Interviewer: What is the target, and where does the binder sit?

Designer: The target is ribonuclease HI from Sphingomonadaceae. The binder, a nanobody, is modelled against a largely helical surface bordered by strand and loop residues, where hydrophobic side chains lie among charged ones.

Interviewer: The target sequence is: MSSVPLKLFFDGGCRPNPGRIEIGVVVRGVTHILDDCGHGTNSDAEWLAAIHALRVARELGAVSVDLRGDSALVVGQARGTARCRSAELRAHRDAFQTLAATFETVKIRHVGRSHNLAGIALARLHPR

The starting nanobody is: EVQLVESGGGLVQAGGSLRLSCVASGISLFSFSAAWYRQPPGNERDWVATIYFDIPVYADSVKGRFTVSRDNAKNTLYLQMNSLEPEDTATYYCWDRGYGIWGQGTLVTVSS

Backbone model:
Amino acid sequence: MSSVPLKLFFDGGCRPNPGRIEIGVVVRGVTHILDDCGHGTNSDAEWLAAIHALRVARELGAVSVDLRGDSALVVGQARGTARCRSAELRAHRDAFQTLAATFETVKIRHVGRSHNLAGIALARLHPR
Amino acid sequence: EVQLVESGGGLVQAGGSLRLSCVASGISLFSFSAAWYRQPPGNERDWVATIYFDIPVYADSVKGRFTVSRDNAKNTLYLQMNSLEPEDTATYYCWDRGYGIWGQGTLVTVSS
């Protein structure tokens, strides 16, 4: 039985900003999109996507996860290297940390936008 | 025309329990993040608890005593308040991030 950490890509955004939130998670080649998560900012959307990625990972039975996102700010806030300046951002971080604590390990890292499969999936909702 | 309506407030003795409800109407869509706030008499509005999907987060002052939950089929957010203290006396408001709206509040009075 494999114990390799489950890799998940996450992305969230809204257009316009602020506006309607869309989030996406990609894991094992499967796309998980929520295309109306209410109203907020890009930071709200990125955080909700990170939280959703952990929910998806838990539903899949993962015990160790490796999260990939393209928001340096949210990745830094989740790692403790960037400040959460508002009560709302701190609430997002606290919800993420609460869910993360149910796993043996959670790793979160920054990836470039062109390598974020979740962002590519979300972009397909807005054809040119 | 989205509305939030709180109910379940009232007078309760210290150590008692109350369950607050907040019913959303005017939409069929699902809020992903909703919260309870409270405003004690003569004070500012304070955060109490937030629920993200099905993940609750609490202010330190209410942890272990209050439980936030929701019933998506009834479009309702709940706050179960146990072991109430006089300091919990306040008007309780629900807030929905998705629509950026507040309810009108429900008064909770905890007597000693």
């Amino acid at each position: 039985m494999s114990s390799v950490p489950l890799k998940l890509f996450f992305d969230g955004g809204c257009r316009p900003n602020p506006g309607r939130i869309e989030i996406g998670v990609v894991v094992r080649g499967v796309t998980h999109i929520l295309d109306d998560c209410g109203h907020g900012t890009n930071s709200d959307a990125e955080w909700l996507a990170a939280i959703h990625a952990l929910r998806v990972a838990r539903e899949l039975g993962a015990v160790s996860v490796d999260l990939r996102g393209d928001s340096a700010l949210v990745v830094g806030q989740a790692r403790g290297t960037a400040r959460c300046r508002s009560a709302e951002l701190r609430a997002h971080r606290d919800a993420f940390q609460t869910l993360a604590a149910t796993f043996e390990t959670v790793k979160i890292r920054h990836v470039g936008r062109s390598h974020n499969l979740a962002g590519i999936a979300l972009a397909r909702l807005h054809p040119r | 025309e989205v509305q939030l309506v709180e109910s379940g407030g009232g007078l309760v003795q210290a150590g008692g329990s109350l369950r607050l409800s907040c019913v959303a109407s005017g939409i069929s869509l699902f809020s992903f993040s909703a919260a309870w706030y409270r405003q004690p008499p003569g004070n500012e509005r304070d955060w109490v608890a937030t629920i993200y999907f099905d993940i609750p987060v609490y202010a330190d002052s209410v942890k272990g005593r209050f439980t936030v939950s929701r019933d998506n089929a009834k479009n309702t957010l709940y706050l179960q308040m146990n072991s109430l203290e006089p300091e919990d006396t306040a008007t309780y408001y629900c807030w929905d991030r998705g629509y950026g709206i507040w309810g009108q509040g429900t008064l909770v009075t905890v007597s000693s």

How should we read the results?

Designer: Every structure and outcome is a computed prediction, untested by experiment. Each variant is compared with the incumbent, the best design so far. Numbering is sequential along each chain and follows no antibody scheme.

Interviewer: Binder Ile55, in CDR2, rests against target Arg55, Ala95 and Leu99. Does I55M favour or disfavour complex formation?

Designer: Formation is predicted to be disfavoured. No reliable pose emerges, so contacts cannot explain why, though flexible methionine may fit less snugly than branched isoleucine.

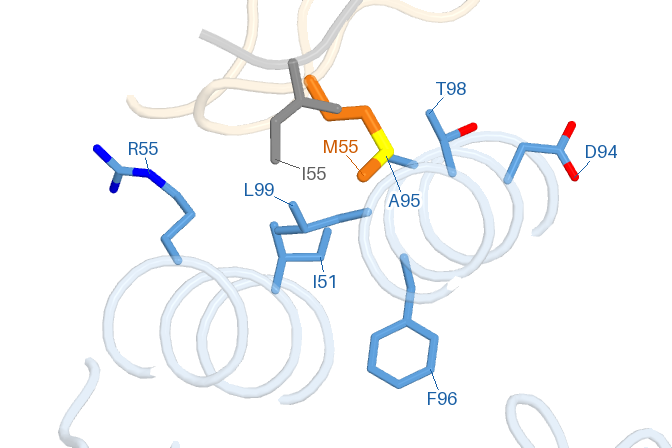
I55M laid onto the earlier pose near target Arg55, Ala95 and Leu99, with the old side chain gray, the new one orange and target residues blue. In every panel, a dashed line is a polar contact in that particular model; a bond that most other predictions lack is treated as absent in the text.

Interviewer: Binder Gly98, in CDR3, makes a backbone-to-backbone hydrogen bond with target His39. Should G98P go into affinity maturation?

Designer: It is optional; predicted binding seems unaffected, and the incumbent stays. Proline lies against His39 without that bond, while binder Phe53 leaves target Leu34. The new packing may offset the losses.

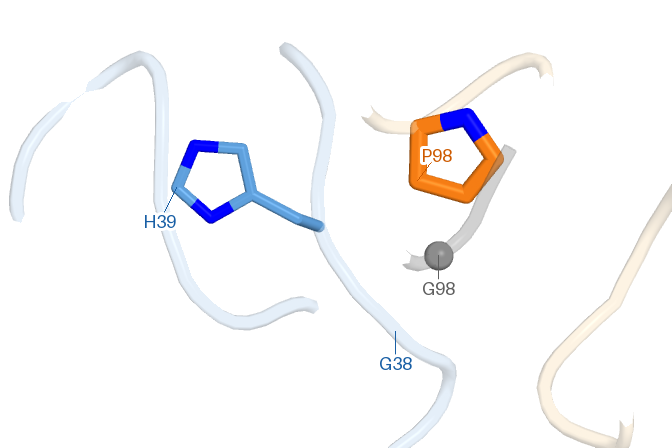
G98P beside target Gly38 and His39.

Interviewer: Back at binder Ile55, against target Arg55, Ala95 and Leu99, does I55L strengthen the hold?

Designer: No, predicted binding gets weaker, and the variant cannot be placed with confidence. Leucine is the same size but branches differently, which suggests that shape matters here.

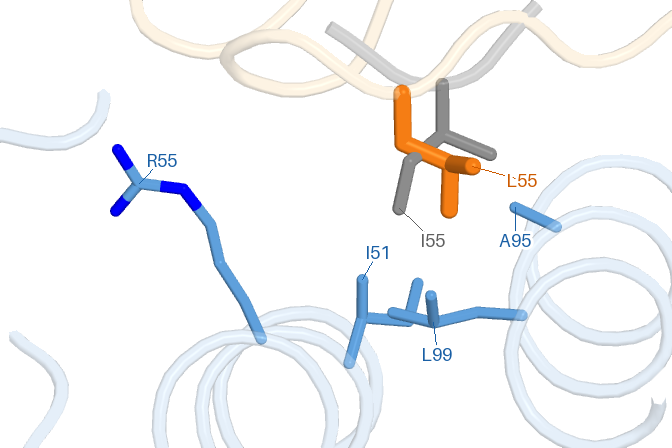
I55L among target Ile51, Arg55, Ala95 and Leu99.

Interviewer: Binder Phe32, in CDR1, touches target Ile21, Cys37, Gly38 and Leu48. Is F32Y a better binder, worse or equivalent?

Designer: Equivalent in the prediction, so phenylalanine stays. Tyrosine keeps only Cys37, and its hydroxyl appears to add nothing useful.

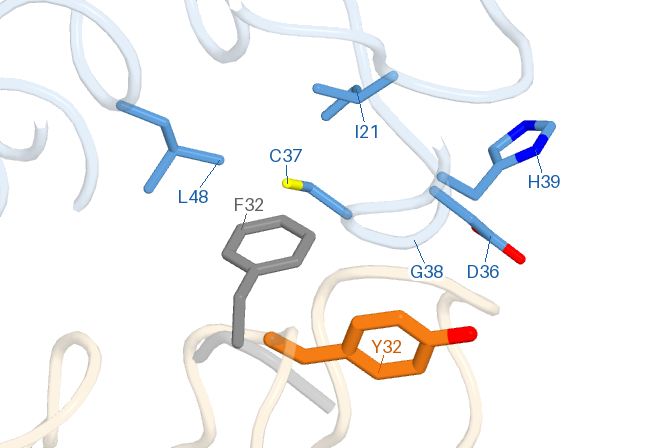
F32Y near target Ile21, Cys37, Gly38 and Leu48.

Interviewer: Binder Gly98 still has its backbone bond to target His39. Is G98K predicted to improve on the incumbent?

Designer: Yes, by a large margin, and it becomes the incumbent. Lysine trades that bond for a salt bridge with target Asp36. Binder Trp47, Val57 and Arg97 gain contacts with target Ala87, Ala91 and Gly38, respectively. Binder Phe32 loses target Gly38, and binder Phe53 loses target Leu34 and Ile51. Pairing a positive charge with the loop's aspartate probably drives the gain.

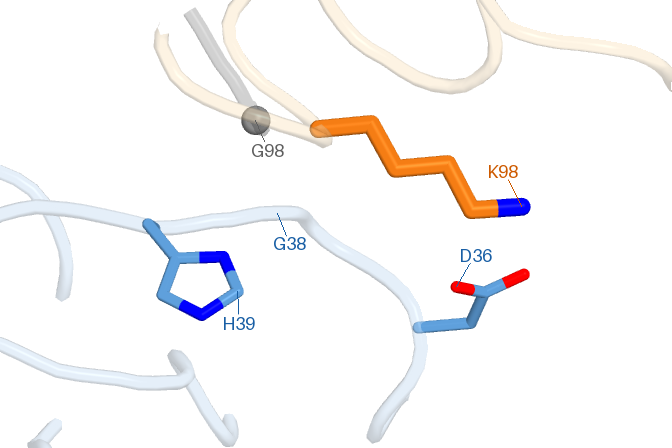
G98K beside target Asp36, Gly38 and His39.

Interviewer: Binder Arg97, in CDR3, forms a salt bridge with target Asp44, hydrogen-bonds to the His39 backbone and touches Gly38 and Leu48. Does R97L belong in affinity maturation?

Designer: No; it seems to undermine predicted binding severely. There is no dependable pose, but leucine lacks arginine's charge, reach and side-chain hydrogen-bond donors, which this region probably needs.

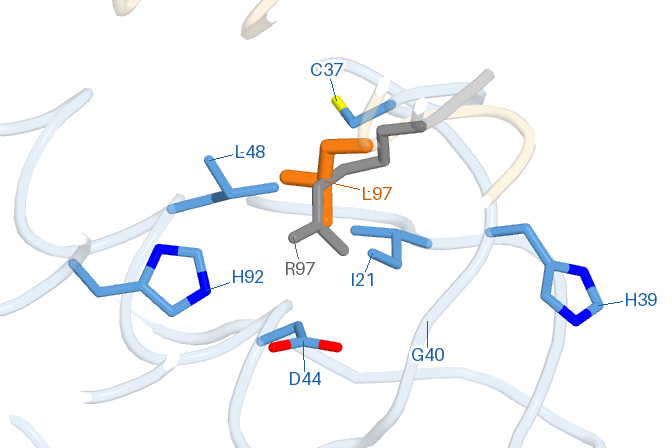
R97L near target Cys37, His39, Asp44 and Leu48.

Interviewer: Binder Ser33, in CDR1, has no consistent contact with the target. Does S33A strengthen binding?

Designer: Yes, predicted binding is stronger, and G98K+S33A becomes the incumbent. Alanine makes no stable contact either. However, binder Asp54 gains a salt bridge with target Arg58, binder Arg97 bonds to the backbone of target Cys37, and binder Lys98 settles against target Asp36. Binder Ile55 loses target Leu99, while Arg97 loses target Gly38 and its backbone-to-backbone bond with His39. The benefit looks indirect, perhaps through repositioned loops.

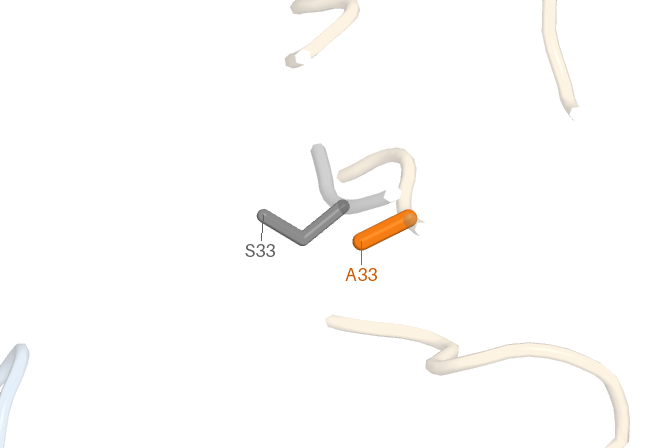
S33A, with no target residue close enough to draw.

Interviewer: Next door, binder Ala34 also lacks a stable target contact. Evaluate A34S: better, worse or equivalent?

Designer: A far worse binder, as modelled. Serine finds no target partner, binder Phe32 picks up target His52, and binder Arg97 loses its packing and hydrogen bond with target Cys37. An added hydroxyl may disturb the nanobody's own packing beneath the loops.

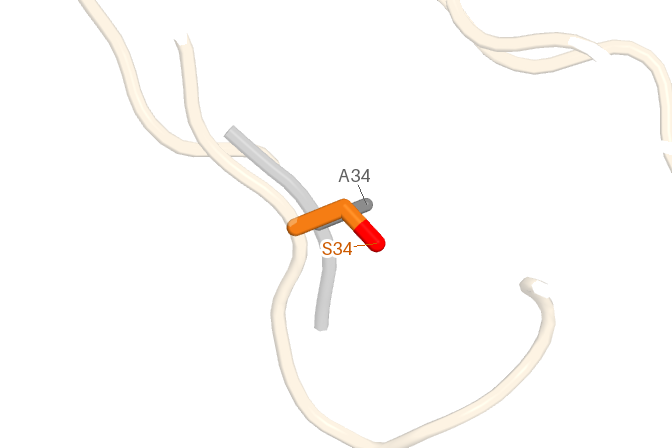
A34S, with no target residue within drawing range.

Interviewer: Binder Asp54, in CDR2, now pairs with target Arg58. Is complex formation favoured or disfavoured by D54E?

Designer: Strongly disfavoured, the prediction says. Glutamate keeps the salt bridge, binder Lys98 forms one with target Asp36, and binder Ile55 regains target Leu99. Binder Arg97 loses its bond to target Cys37. These contacts do not readily explain so large a drop.

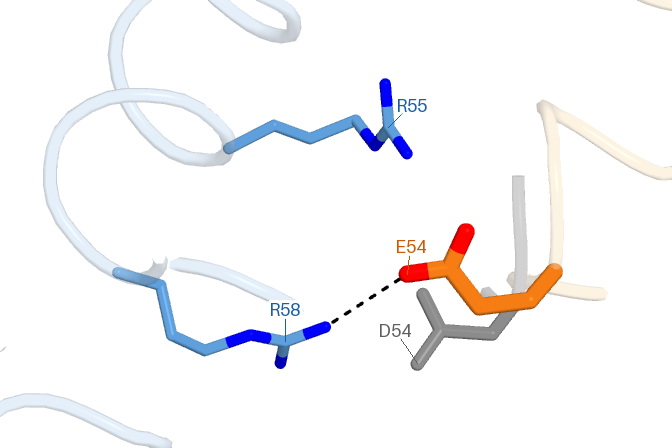
D54E beside target Arg55 and Arg58.

Interviewer: Binder Phe32 now nestles among target Ile23, Leu34, Cys37 and Leu48. Is F32Y an improvement on this incumbent?

Designer: No, a large predicted step backward. Tyrosine retains only Leu34 and Cys37. Despite some packing gained elsewhere, binder Val57 loses target Ala91 and binder Arg97 loses its Cys37 bond. The ring's surroundings now look more hydrophobic, which may be why a previously tolerated hydroxyl becomes costly.

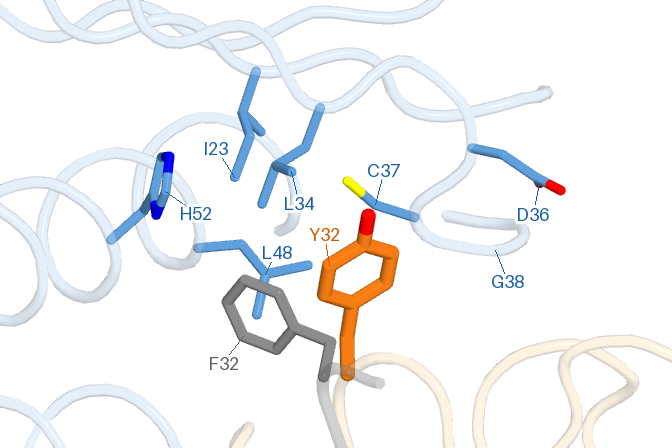
F32Y among target Ile23, Leu34, Cys37 and Leu48.

Interviewer: Binder Tyr52, in CDR2, contacts target Leu48, Ile51, Ala91, His92 and Ala95, hydrogen-bonding to the backbone and side chain of His92. Does Y52H favour the complex?

Designer: It is predicted to disfavour it heavily, and the pose is uncertain. Histidine's smaller, more polar ring probably cannot both cover this patch and reach those bonding partners.

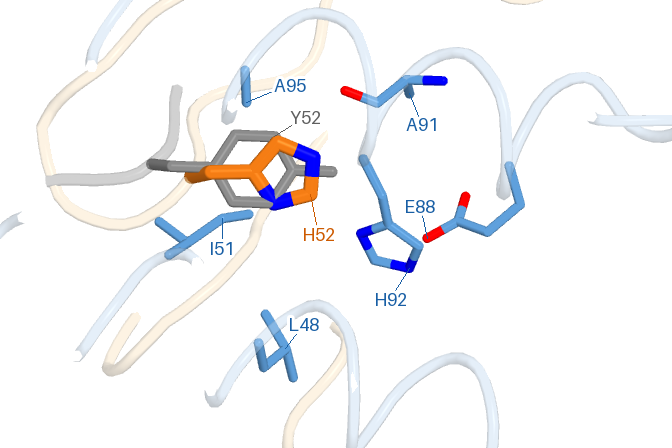
Y52H near target Leu48, Ile51, Ala91, His92 and Ala95.

Interviewer: Binder Ser28, in CDR1, makes no lasting target contact. Should S28N go into affinity maturation?

Designer: Optional; computed binding seems unchanged, so serine stays. Asparagine does not engage the target either, and exchanging small polar residues away from the interface presumably matters little.

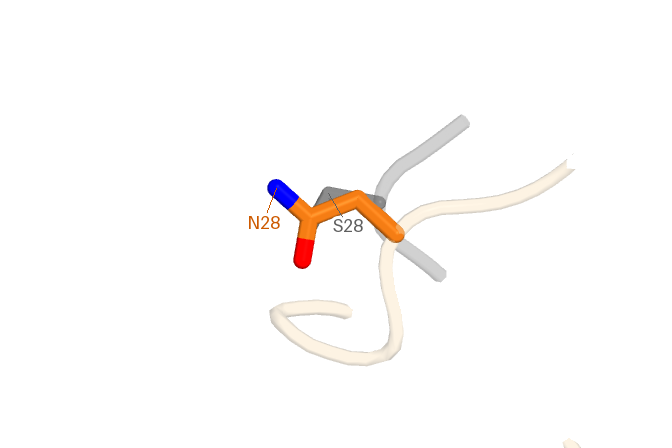
S28N, with no target residue near enough to show.

Interviewer: Return to binder Tyr52, bonded to target His92 within that hydrophobic patch. Does Y52L tighten the hold?

Designer: No, modelled binding gets much weaker. Leucine touches only His92 and Ala95, without hydrogen bonds. Among other shifts, binder Phe32 loses target Ile23 and Leu48. Together with the histidine variant, this suggests the site needs tyrosine's combination of ring and hydroxyl.

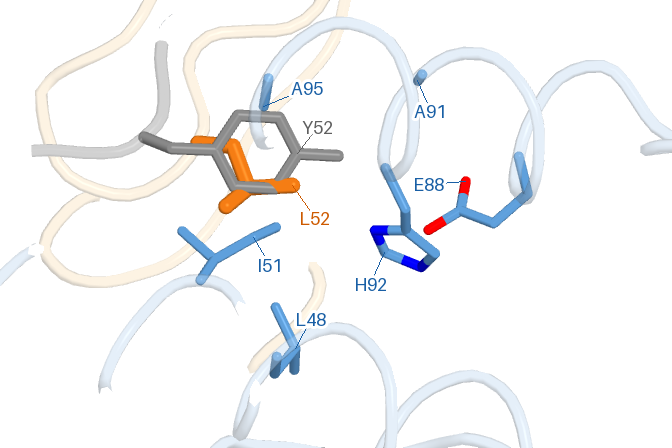
Y52L near target Leu48, Ala91, His92 and Ala95.

Interviewer: Binder Ile55 now lies against target Ala95 and Thr98. Is I55V better, worse or equivalent?

Designer: A much worse binder, by prediction. Valine keeps those neighbours and adds target Leu99, so the contacts leave the loss unexplained. The shorter side chain may fill the space less well.

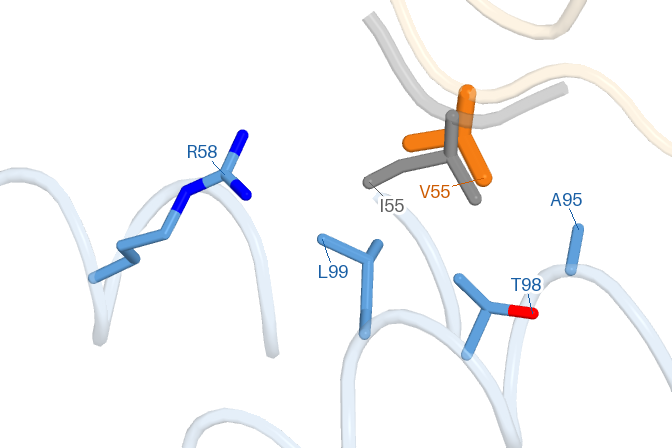
I55V beside target Arg58, Ala95, Thr98 and Leu99.

Interviewer: Binder Ser31, in CDR1, just grazes target Asp36. Is S31R expected to beat the incumbent?

Designer: No, it is expected to fall far behind. Arginine finds no steady partner despite the nearby acid. Some contacts appear elsewhere, including a hydrogen bond from binder Tyr37 to target Glu88, but binder Arg97 lets go of target Cys37. Extra bulk and charge may unsettle a region that binder Lys98 already occupies.

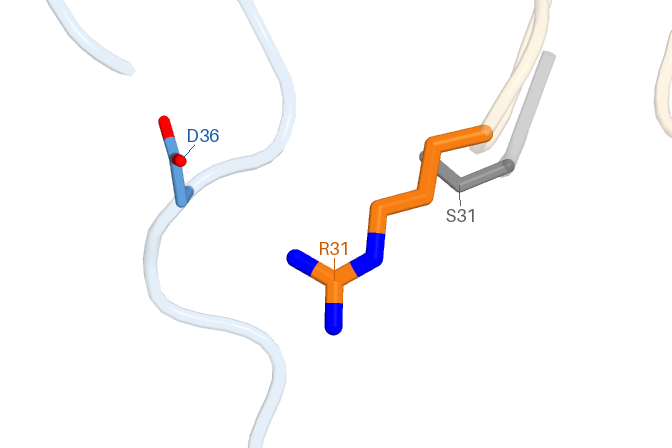
S31R near target Asp36.

Interviewer: Consider binder Asp54 again, with its salt bridge to target Arg58. Does D54N favour or disfavour complex formation?

Designer: Formation is sharply disfavoured in the model. Asparagine has no stable target contact, and binder Ile55 exchanges target Ala95 for Leu99, although binder Lys98 gains a salt bridge to target Asp36. Losing the charge probably hurts, but since glutamate also fares badly, length seems to matter too.

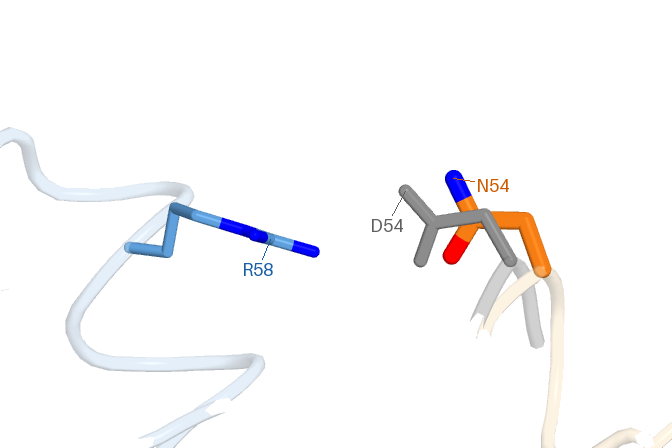
D54N beside target Arg58.

Interviewer: With binder Phe32 against target Ile23, Leu34, Cys37 and Leu48, is F32L worth taking into affinity maturation?

Designer: No; it seems to weaken predicted binding. Leucine holds Cys37 and Leu48 but misses the strand residues Ile23 and Leu34, and binder Arg97 loses its Cys37 bond. The broader phenyl ring probably spans this patch better.

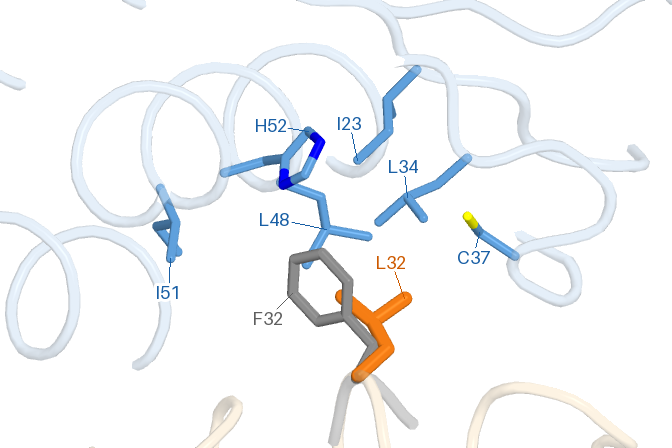
F32L among target Ile23, Leu34, Cys37 and Leu48.

Interviewer: With binder Ile55 resting on target Ala95 and Thr98, does I55L strengthen this incumbent's grip?

Designer: No, predicted binding gets far weaker. The pose shifts, and leucine meets target Arg55 and Leu99 instead. Binder Trp47 and Phe53 gain contacts, but binder Tyr52 loses its packing against target Ala91 and His92 and its bond to the His92 backbone. Given the methionine and valine results, isoleucine's particular size and branching may help seat CDR2.

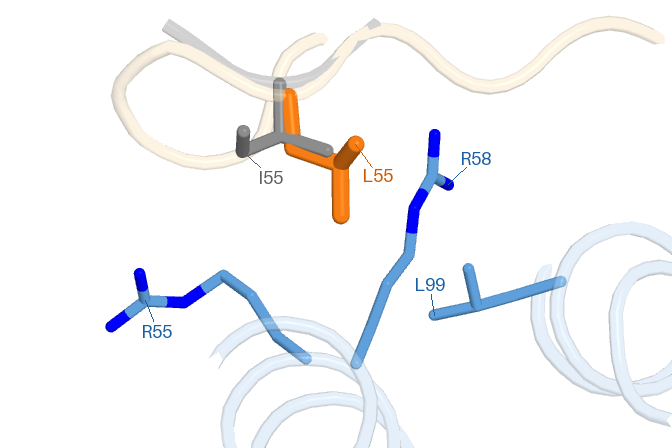
I55L near target Arg55, Arg58 and Leu99, with the old binder laid onto the new pose.

Interviewer: Which design comes out best overall?

Designer: G98K+S33A, which is predicted to bind far better than the start and has a confidently modelled interface. Its sequence is: EVQLVESGGGLVQAGGSLRLSCVASGISLFSFAAAWYRQPPGNERDWVATIYFDIPVYADSVKGRFTVSRDNAKNTLYLQMNSLEPEDTATYYCWDRKYGIWGQGTLVTVSS

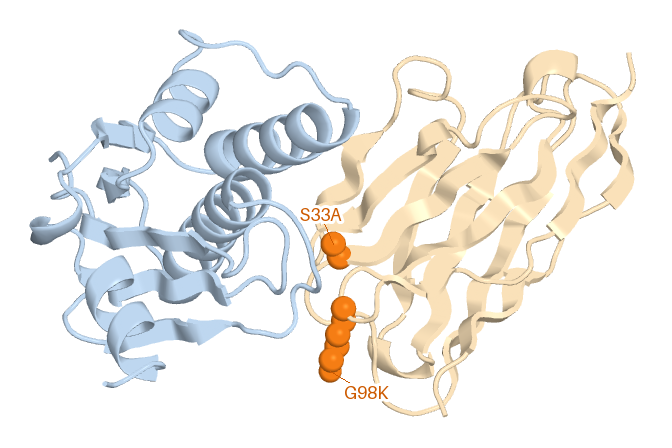
The whole final complex, with the target pale blue, the binder pale orange and the G98K+S33A side chains as orange spheres.

Interviewer: What does this target want from a binder?

Designer: The predictions favour closely fitted hydrophobic side chains with complementary charges around them. Binder Phe32 supplies a nonpolar ring for target Ile23, Leu34, Cys37 and Leu48. Binder Tyr52 covers the helical patch and hydrogen-bonds to target His92, while binder Ile55 fits against target Ala95 and Thr98. Binder Phe53, Val57 and framework Trp47 add further packing.

Among the charged positions, they favour a short acid at binder 54 facing target Arg58, arginine at binder 97 for the backbone of target Cys37 and His39, and lysine at binder 98 beside target Asp36. Behind the interface, they prefer alanine to serine at binder 33 and 34.

They argue against arginine at binder 31, against shrinking or removing the rings at 32 and 52, and against assuming that a conservative substitution is safe. On the best design, F32Y, D54E, I55V and I55L each carry a large predicted cost.